Researcher: The target is a phosphoribosyltransferase from Bacteroides.

Target sequence: MKEGHVVSLTAKLFSLAMSRIYTITDKKGNSILIPIPASTRDRHMQRFSYFCHLLSERTGIRNGYNAIQIESDRAELKGVRNVDKIFNLKFNPSLFSDKQVILIDDVLNSGTGFIQIKRKLIDLGAKSVIGVFLVKTKEEE

Starting binder: QLVFFPPDSDDLDDLDDFIDAIKSGNNPYAKLEEYEFEKNGKKARVYIIKDKKTGEVDAIIAIVLDDDDEDEDEEFLEDVVDFAVDKLEEYLQ

This is the structural model for those sequences.
């Protein structure tokens, strides 16, 4: 299996950011990377399973891919701006309790979803949560 | 497949909406610091998202602005990441 050139560069950049944040904030190796869940199990696996493995290998940061699991696909999939975006998720606190969580996503789809995930992780015992979002775009007028 | 580079315009609209809500004071939980980075004619913008009550950093967001050059400039992209984390470090003490 061979990484695509775009996936490899993206992983390199995220690894650089995560490694520096880790060095600045966590001298005891008590961090975990966690992807923000996609809407369905299949989409989530396709987007993050390999990517999180790759980031963990490059940085030495604990792989938290299974820290938040999708228990059910949503009946509506997505597309409605409902407040509760985490009702279908199972959180596994044994993986992140007392740890610094580094949350990642390819695009921040809504601040509500990010805030709900961060709040839930903290409520369940995470020591801290910081999101990292790296985006490249063409500038348009 | 992961779509960090380059996202389509619909994905960017959601991010822009989030940033605009914070800047206009319409987000009750967050505030931001905004920085620009430019080198050799290439531009990036960095946001540090902070909790409105505690001032703790919630997120860093780095947006690289491409000028239609087909080639990826890995050195510039790494410089943007380093700049973003440098700014984050200023707030972590």

Modeller: All structures and binding effects here come from computation, not measurement.

Researcher: The first mutant has the binder replacements Leu65→Glu and Glu72→Ala. Leu65, on strand 3, grazes the target's Thr137 and Glu139. Glu72, in a loop, touches target Leu9 and forms a salt bridge with Lys136. Does the pair compromise predicted binding relative to the parent, the best design so far?

Modeller: No, it matches the parent, which stays. Glu65 only brushes target Thr137, and Ala72 has no lasting contact. That salt bridge may be dispensable.

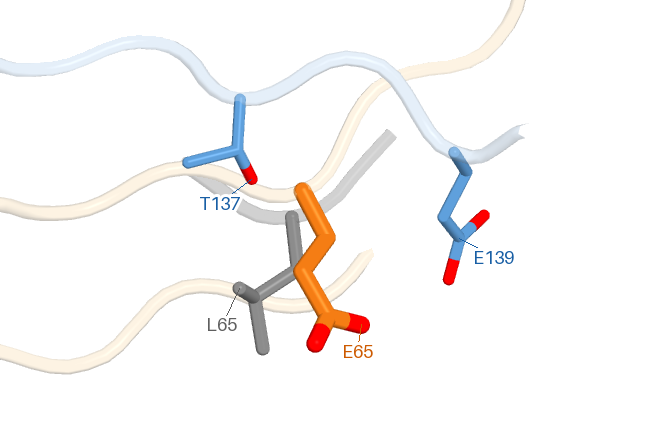
Leu65→Glu near target Thr137 and Glu139, with the old side chain gray, the new one orange and target residues blue. In every panel, a dashed line is a polar contact in that particular model; the text follows the consensus of the predictions, so the two can differ.

Researcher: Next come Asp58→Leu, Leu65→Ala, Glu72→Gln and Glu74→Val. Asp58, on strand 3, touches target Phe114 and pairs with Lys118. Glu74, on helix 2, touches target Leu9 and pairs with Lys12. Would this mutant be predicted to bind weaker than the parent, or stronger?

Modeller: Weaker, most likely, so it is dropped. Leu58 and Val74 keep their packing, Ala65 touches target Glu139, and Gln72 loses contact. Three salt bridges to target lysines vanish together, a plausible cost, though no single replacement can be blamed.

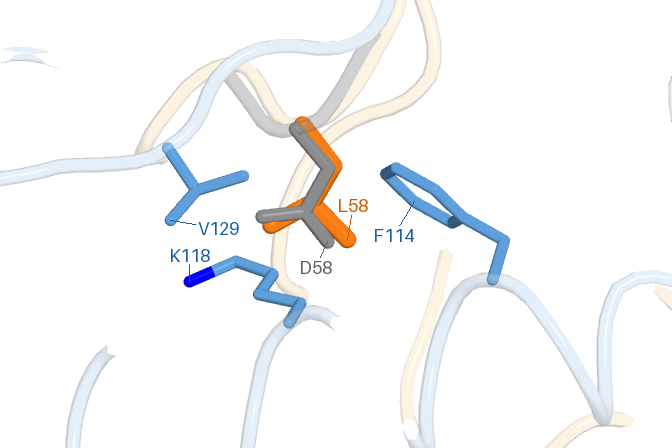
Asp58→Leu beside target Phe114, Lys118 and Val129.

Researcher: Take Phe4→Asp with Asp86→Asn. Phe4, in the opening loop, lies against target Thr10 and Phe14, while Asp86, on helix 2, pairs with target Arg20. Which better describes the prediction: a stronger binder than the parent, or a weaker one?

Modeller: Neither; it binds equivalently, and the parent stays. Asp4 makes no stable contact, while Asn86 still hydrogen-bonds to target Arg20. The binder shifts and helix 1 sheds contacts, so the interface doesn't explain the tie.

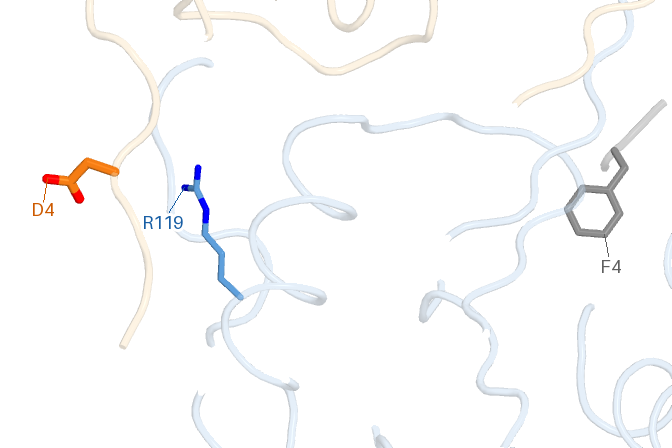
Phe4→Asp with target Arg119, the old binder overlaid on the new pose.

Researcher: Phe4→Tyr adds a hydroxyl to that same ring. Is this mutant predicted to be a stronger binder?

Modeller: No, it binds about as well and isn't kept. Tyr4 only skims target Thr10 and Leu134 through Lys136. Since aspartate is also tolerated, position 4 probably contributes little here.

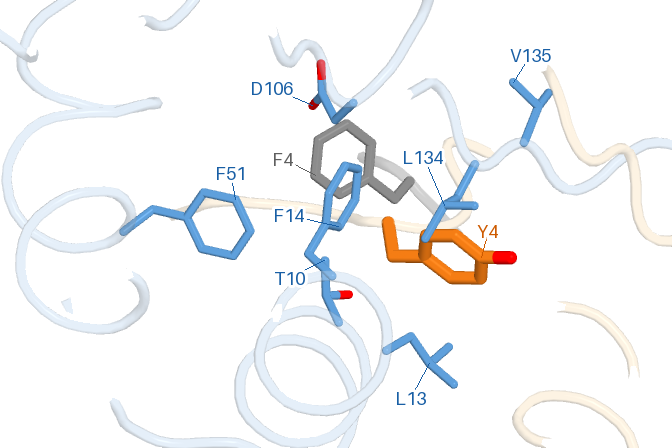
Phe4→Tyr among target Thr10, Phe14, Leu134 and Val135.

Researcher: Asp14, on helix 1, rests against target Asn109. With Asp14→Gly, does the modelled binder hold on more tightly?

Modeller: Seemingly not; its grip stays similar, and the parent remains. Gly14 just grazes target Leu108, Asn109 and Ser110. Losing the whole side chain costs little, suggesting a peripheral position.

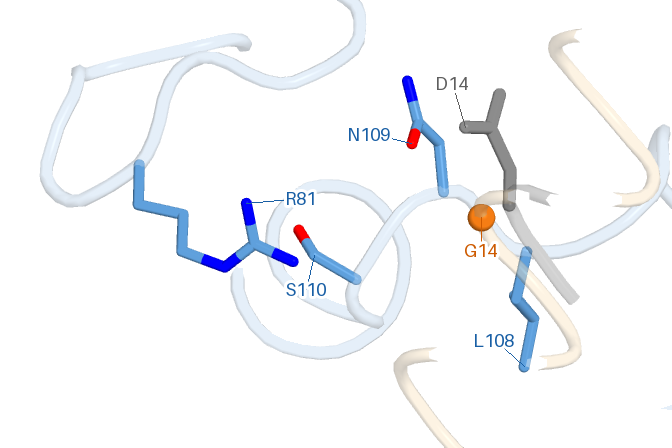
Asp14→Gly beside target Leu108, Asn109 and Ser110.

Researcher: Now Pro6→Tyr, Asp14→Thr, Ile61→Leu and Glu78→Trp. Pro6 lightly touches target Lys136, and Ile61, on strand 3, sits on target Phe133. Glu78, on helix 2, pairs with target Lys12 and touches Leu16. Do these compromise predicted binding?

Modeller: Yes, severely, and the mutant is discarded. It has no reliable placement on the target, so there are no contacts to interpret. Trading a salt bridge for bulky tryptophan might hurt, as might losing a strand-favoring isoleucine, but the four replacements can't be separated.

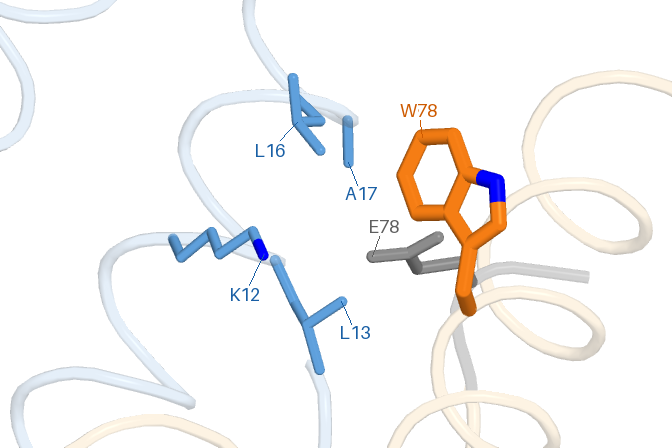
Glu78→Trp with target Lys12, Leu13, Leu16 and Ala17.

Researcher: Asp14→Asn removes the charge beside target Asn109. Would predicted binding be weaker or stronger?

Modeller: Probably neither; roughly equal, so the parent stands. Asn14 touches target Lys78 and Asn109 and hydrogen-bonds to the latter's backbone. That bond may merely replace one with water.

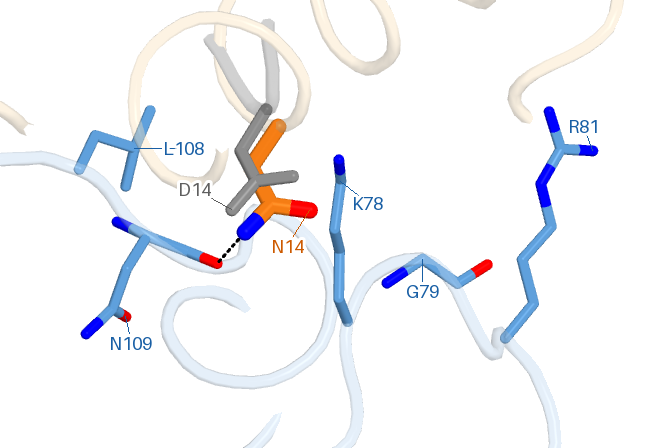
Asp14→Asn near target Lys78 and Asn109.

Researcher: Asp14→Val puts a nonpolar side chain there. Which better describes the modelled mutant, a stronger binder or a weaker one?

Modeller: Neither; it is equivalent and isn't adopted. Val14 meets target Lys78, Gly79, Asn109 and Ser110, while binder Asp8 and Asp11 pair with that lysine. More contacts bring no benefit, again suggesting a permissive edge.

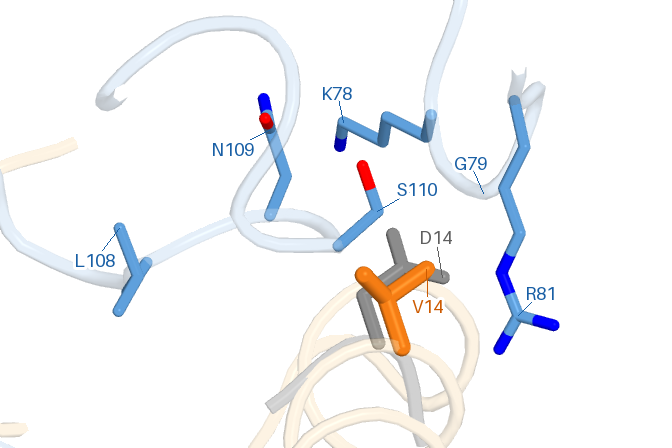
Asp14→Val beside target Lys78, Gly79, Asn109 and Ser110.

Researcher: Consider Phe5→Leu with Asp86→Leu. Phe5 lies on target Val135 and Lys136, and Asp86 has its salt bridge to target Arg20. Is this predicted to be a stronger binder?

Modeller: No, it's a weaker one, and the parent stays. Leu5 keeps both neighbors, but Leu86 loses the target. Unlike the tolerated asparagine, leucine cannot hydrogen-bond to arginine. That could explain the drop, although losing the ring at position 5 may also matter.

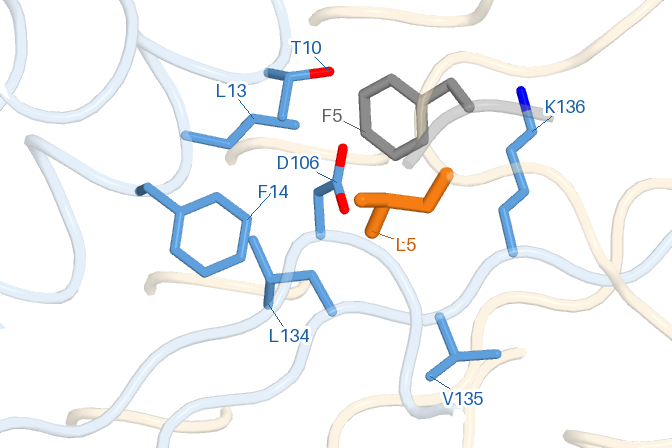
Phe5→Leu near target Val135 and Lys136.

Researcher: What about Ala62→Arg with Glu72→Lys? Ala62, on strand 3, makes backbone hydrogen bonds with target Phe133 and Val135, and Glu72 pairs with target Lys136. Does the modelled mutant hold on more tightly?

Modeller: Seemingly not; its grip loosens, so it is set aside. Arg62 loses those backbone bonds, Lys72 makes no persistent contact, and the binder shifts. A long, charged side chain may fit poorly where the two strands join, though the charge reversal accompanies it.

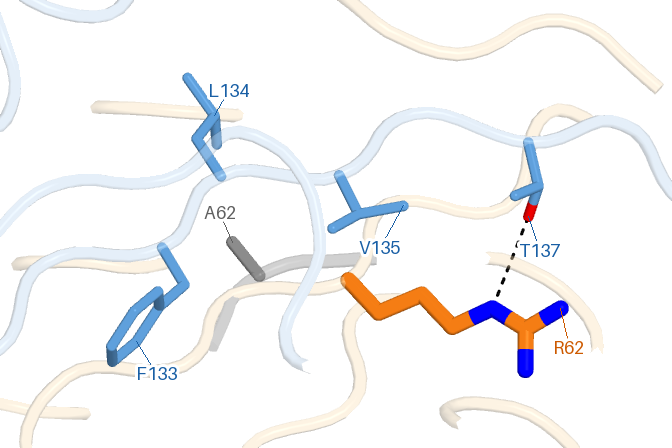
Ala62→Arg beside target Phe133, Leu134, Val135 and Thr137.

Researcher: Does Ala62→Val alone, at that same strand junction, compromise predicted binding?

Modeller: No, it's an improvement and becomes the parent. Val62 retains both backbone bonds and adds packing against target Leu134. Valine is compact, hydrophobic and suited to strands, so it probably fills space without disturbing the pairing. Binder Asp8 and Asp11 also gain salt bridges to target Lys78.

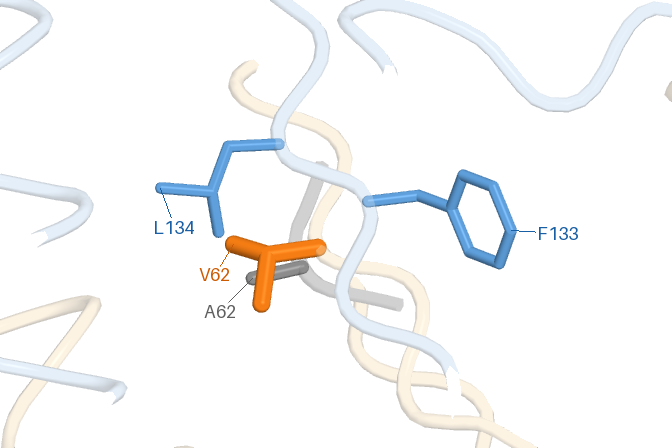
Ala62→Val beside target Phe133 and Leu134.

Researcher: Asp8→Glu lengthens the loop residue now paired with target Lys78. Would the prediction be weaker binding, or stronger?

Modeller: Probably neither; roughly equal, and the parent is unchanged. Glu8 has no regular partner, and binder Asp11 loses its salt bridge too. Those links to target Lys78 apparently add little.

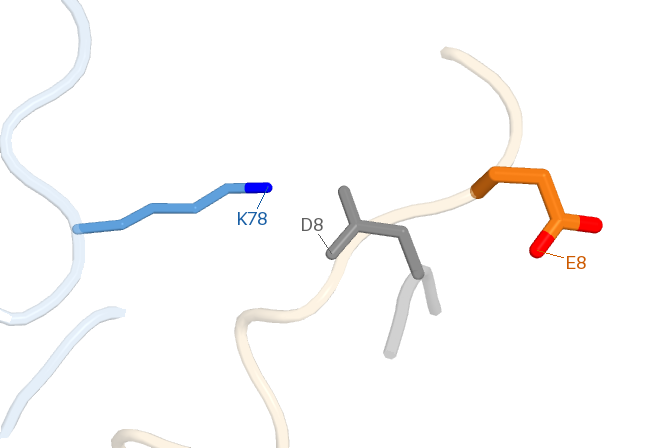
Asp8→Glu with target Lys78.

Researcher: Next are Ser9→Lys and Leu65→Tyr. Ser9, on helix 1, has no stable target contact, and Leu65 only grazes target Thr137 and Glu139. Which describes the predicted result, a stronger binder or a weaker one?

Modeller: A stronger binder, and both replacements carry forward. Tyr65 settles against target Thr137 and Glu139, while Lys9 stays out of contact. The broad ring with its polar tip plausibly suits the target's acidic tail, though an indirect contribution from Lys9 remains possible.

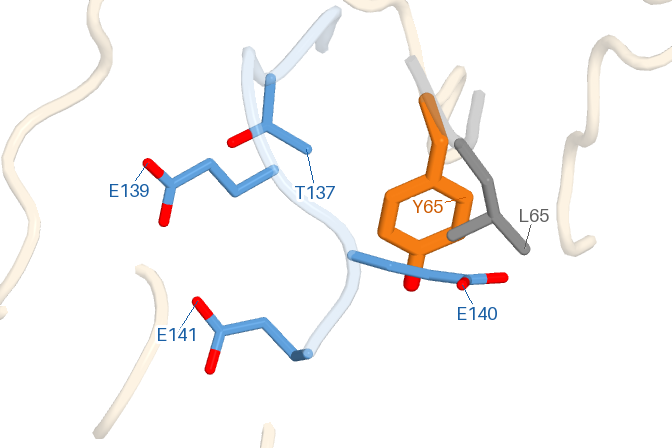
Leu65→Tyr alongside target Thr137, Glu139, Glu140 and Glu141.

Researcher: Asp58 touches target Phe114, pairs with Lys118 and makes a backbone bond to Gly131. Is the Asp58→Glu mutant predicted to be a stronger binder?

Modeller: No, it's weaker, so aspartate stays. Glu58 keeps the salt bridge and backbone bond but leaves target Phe114, and binder Val57 and Leu88 lose target Ile130. Charge alone seems insufficient; the extra length probably disturbs the local fit.

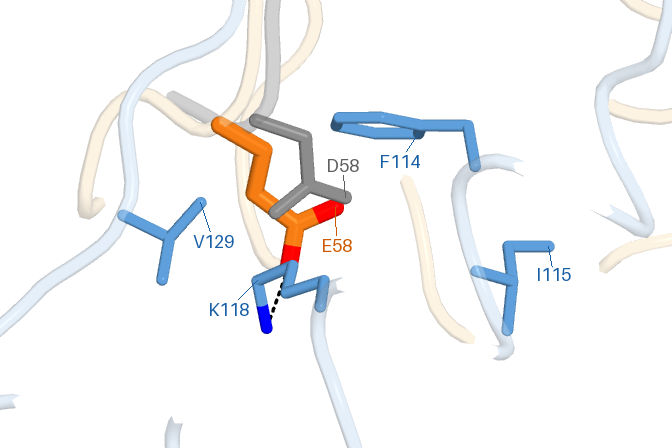
Asp58→Glu near target Phe114, Ile115, Lys118 and Val129.

Researcher: Now Glu72→Lys comes by itself, at the residue touching target Leu9 and Lys136. Does the modelled binder hold on more tightly?

Modeller: Seemingly not; its grip stays similar, and the parent is retained. Lys72 loses both contacts, so they appear optional. This points toward Arg62 as the trouble in the earlier pair, although the parent has since changed.

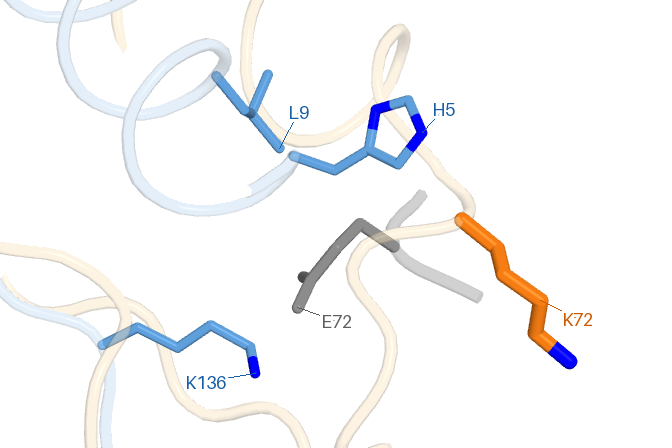
Glu72→Lys with target His5, Leu9 and Lys136.

Researcher: Glu70, in the same loop, has no consistent target partner. Does Glu70→Tyr compromise predicted binding?

Modeller: No, it matches the parent and isn't kept. Tyr70 finds no partner either, and a ring presumably offers little without a surface to lie on.

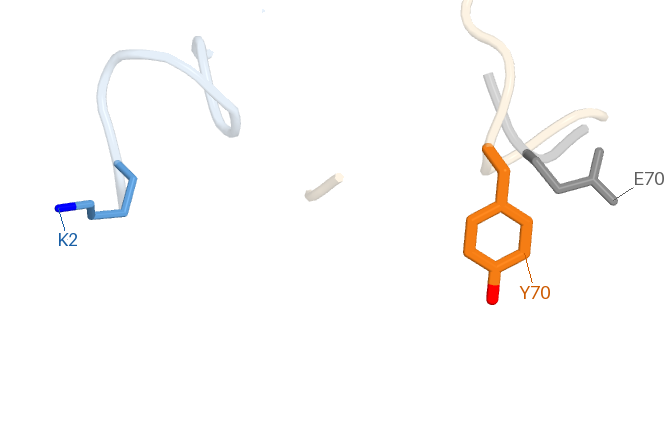
Glu70→Tyr with target Lys2.

Researcher: Take Leu15→Met, Asp66→Lys, Asp67→Val and Asp82→Arg. Leu15, on helix 1, touches target Val107. Just beyond strand 3, Asp66 pairs with target Lys136 and bonds to Thr137 through the backbone, while Asp67 brushes target Lys138. Asp82, on helix 2, pairs with target Arg20. Would predicted binding be weaker or stronger?

Modeller: Stronger, most likely, and all four enter the parent. Met15 reaches target Val107, Leu108 and Val135. Lys66 makes backbone bonds to target Thr137 and Glu139 and touches Glu140. Val67 lies against target Lys136 and also bonds to the Thr137 backbone. Arg82 leaves target Arg20 for Leu16. Longer strand pairing, broader hydrophobic contact and less negative charge near the acidic tail may outweigh two lost salt bridges, but no replacement can claim the credit alone.

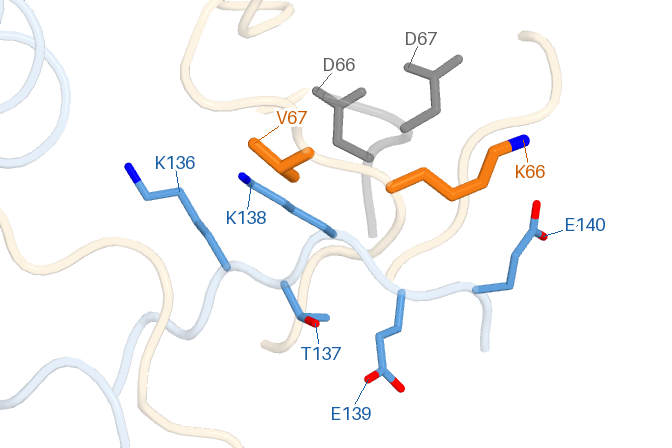
Asp66→Lys and Asp67→Val along target Lys136 through Glu140.

Researcher: Tyr65 now lies against target Thr137, Glu140 and Glu141. Which better describes the Tyr65→Asn prediction, a stronger binder or a weaker one?

Modeller: A weaker one, so tyrosine stays. Asn65 touches only target Glu139. The smaller side chain probably covers too little of the tail, which supports a role for the ring in the earlier gain.

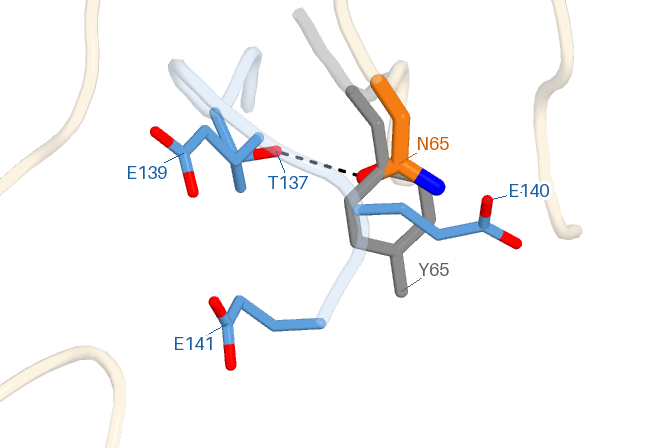
Tyr65→Asn beside target Thr137, Glu139, Glu140 and Glu141.

Researcher: Which design is best overall?

Modeller: The one carrying Ser9→Lys, Leu15→Met, Ala62→Val, Leu65→Tyr, Asp66→Lys, Asp67→Val and Asp82→Arg. It is predicted to bind far better than the starting design, with a confidently modelled interface.

Final binder: QLVFFPPDKDDLDDMDDFIDAIKSGNNPYAKLEEYEFEKNGKKARVYIIKDKKTGEVDAIIVIVYKVDDEDEDEEFLEDVVRFAVDKLEEYLQ

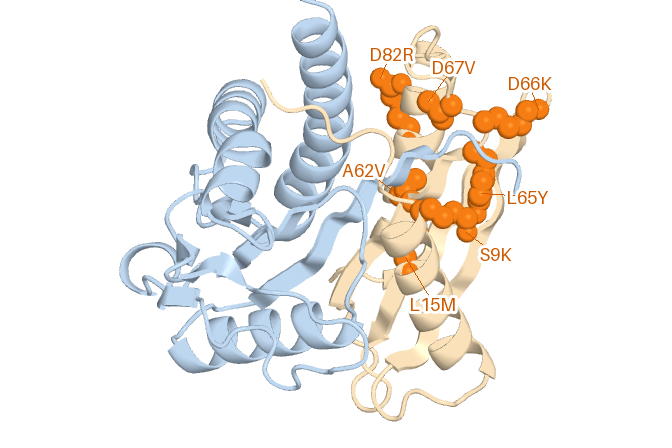
The final complex, with the target pale blue, the binder pale orange and side chains that differ from the start as orange spheres.

Researcher: What does this target want from a binder?

Modeller: The predictions favor a strand, binder positions 58 to 67, paired backbone to backbone with target Gly131 through Glu139. Along it, they favor short, acidic Asp58 by target Phe114 and Lys118, compact Val62 against target Leu134, and broad Tyr65 on the acidic tail. Lys66, Val67, Met15 and Arg82 are favored as a group.

On one flank, binder Met15 and Phe18 cover target Leu108. On the other, binder Leu77, Val81, Val85 and Leu88 line the target's helix from Leu9 to Ile21, though these four go untested. Binder Glu74 and Glu78 pair with target Lys12, and Asp86 and Glu89 with target Arg20.

The predictions disfavor lengthening position 58 or shrinking 65 to asparagine. Less certainly, they argue against arginine at 62, a nonpolar residue at 86, or removing several salt bridges to target lysines at once. Positions 4, 8, 14, 70 and 72 tolerate change but show no predicted gain from it.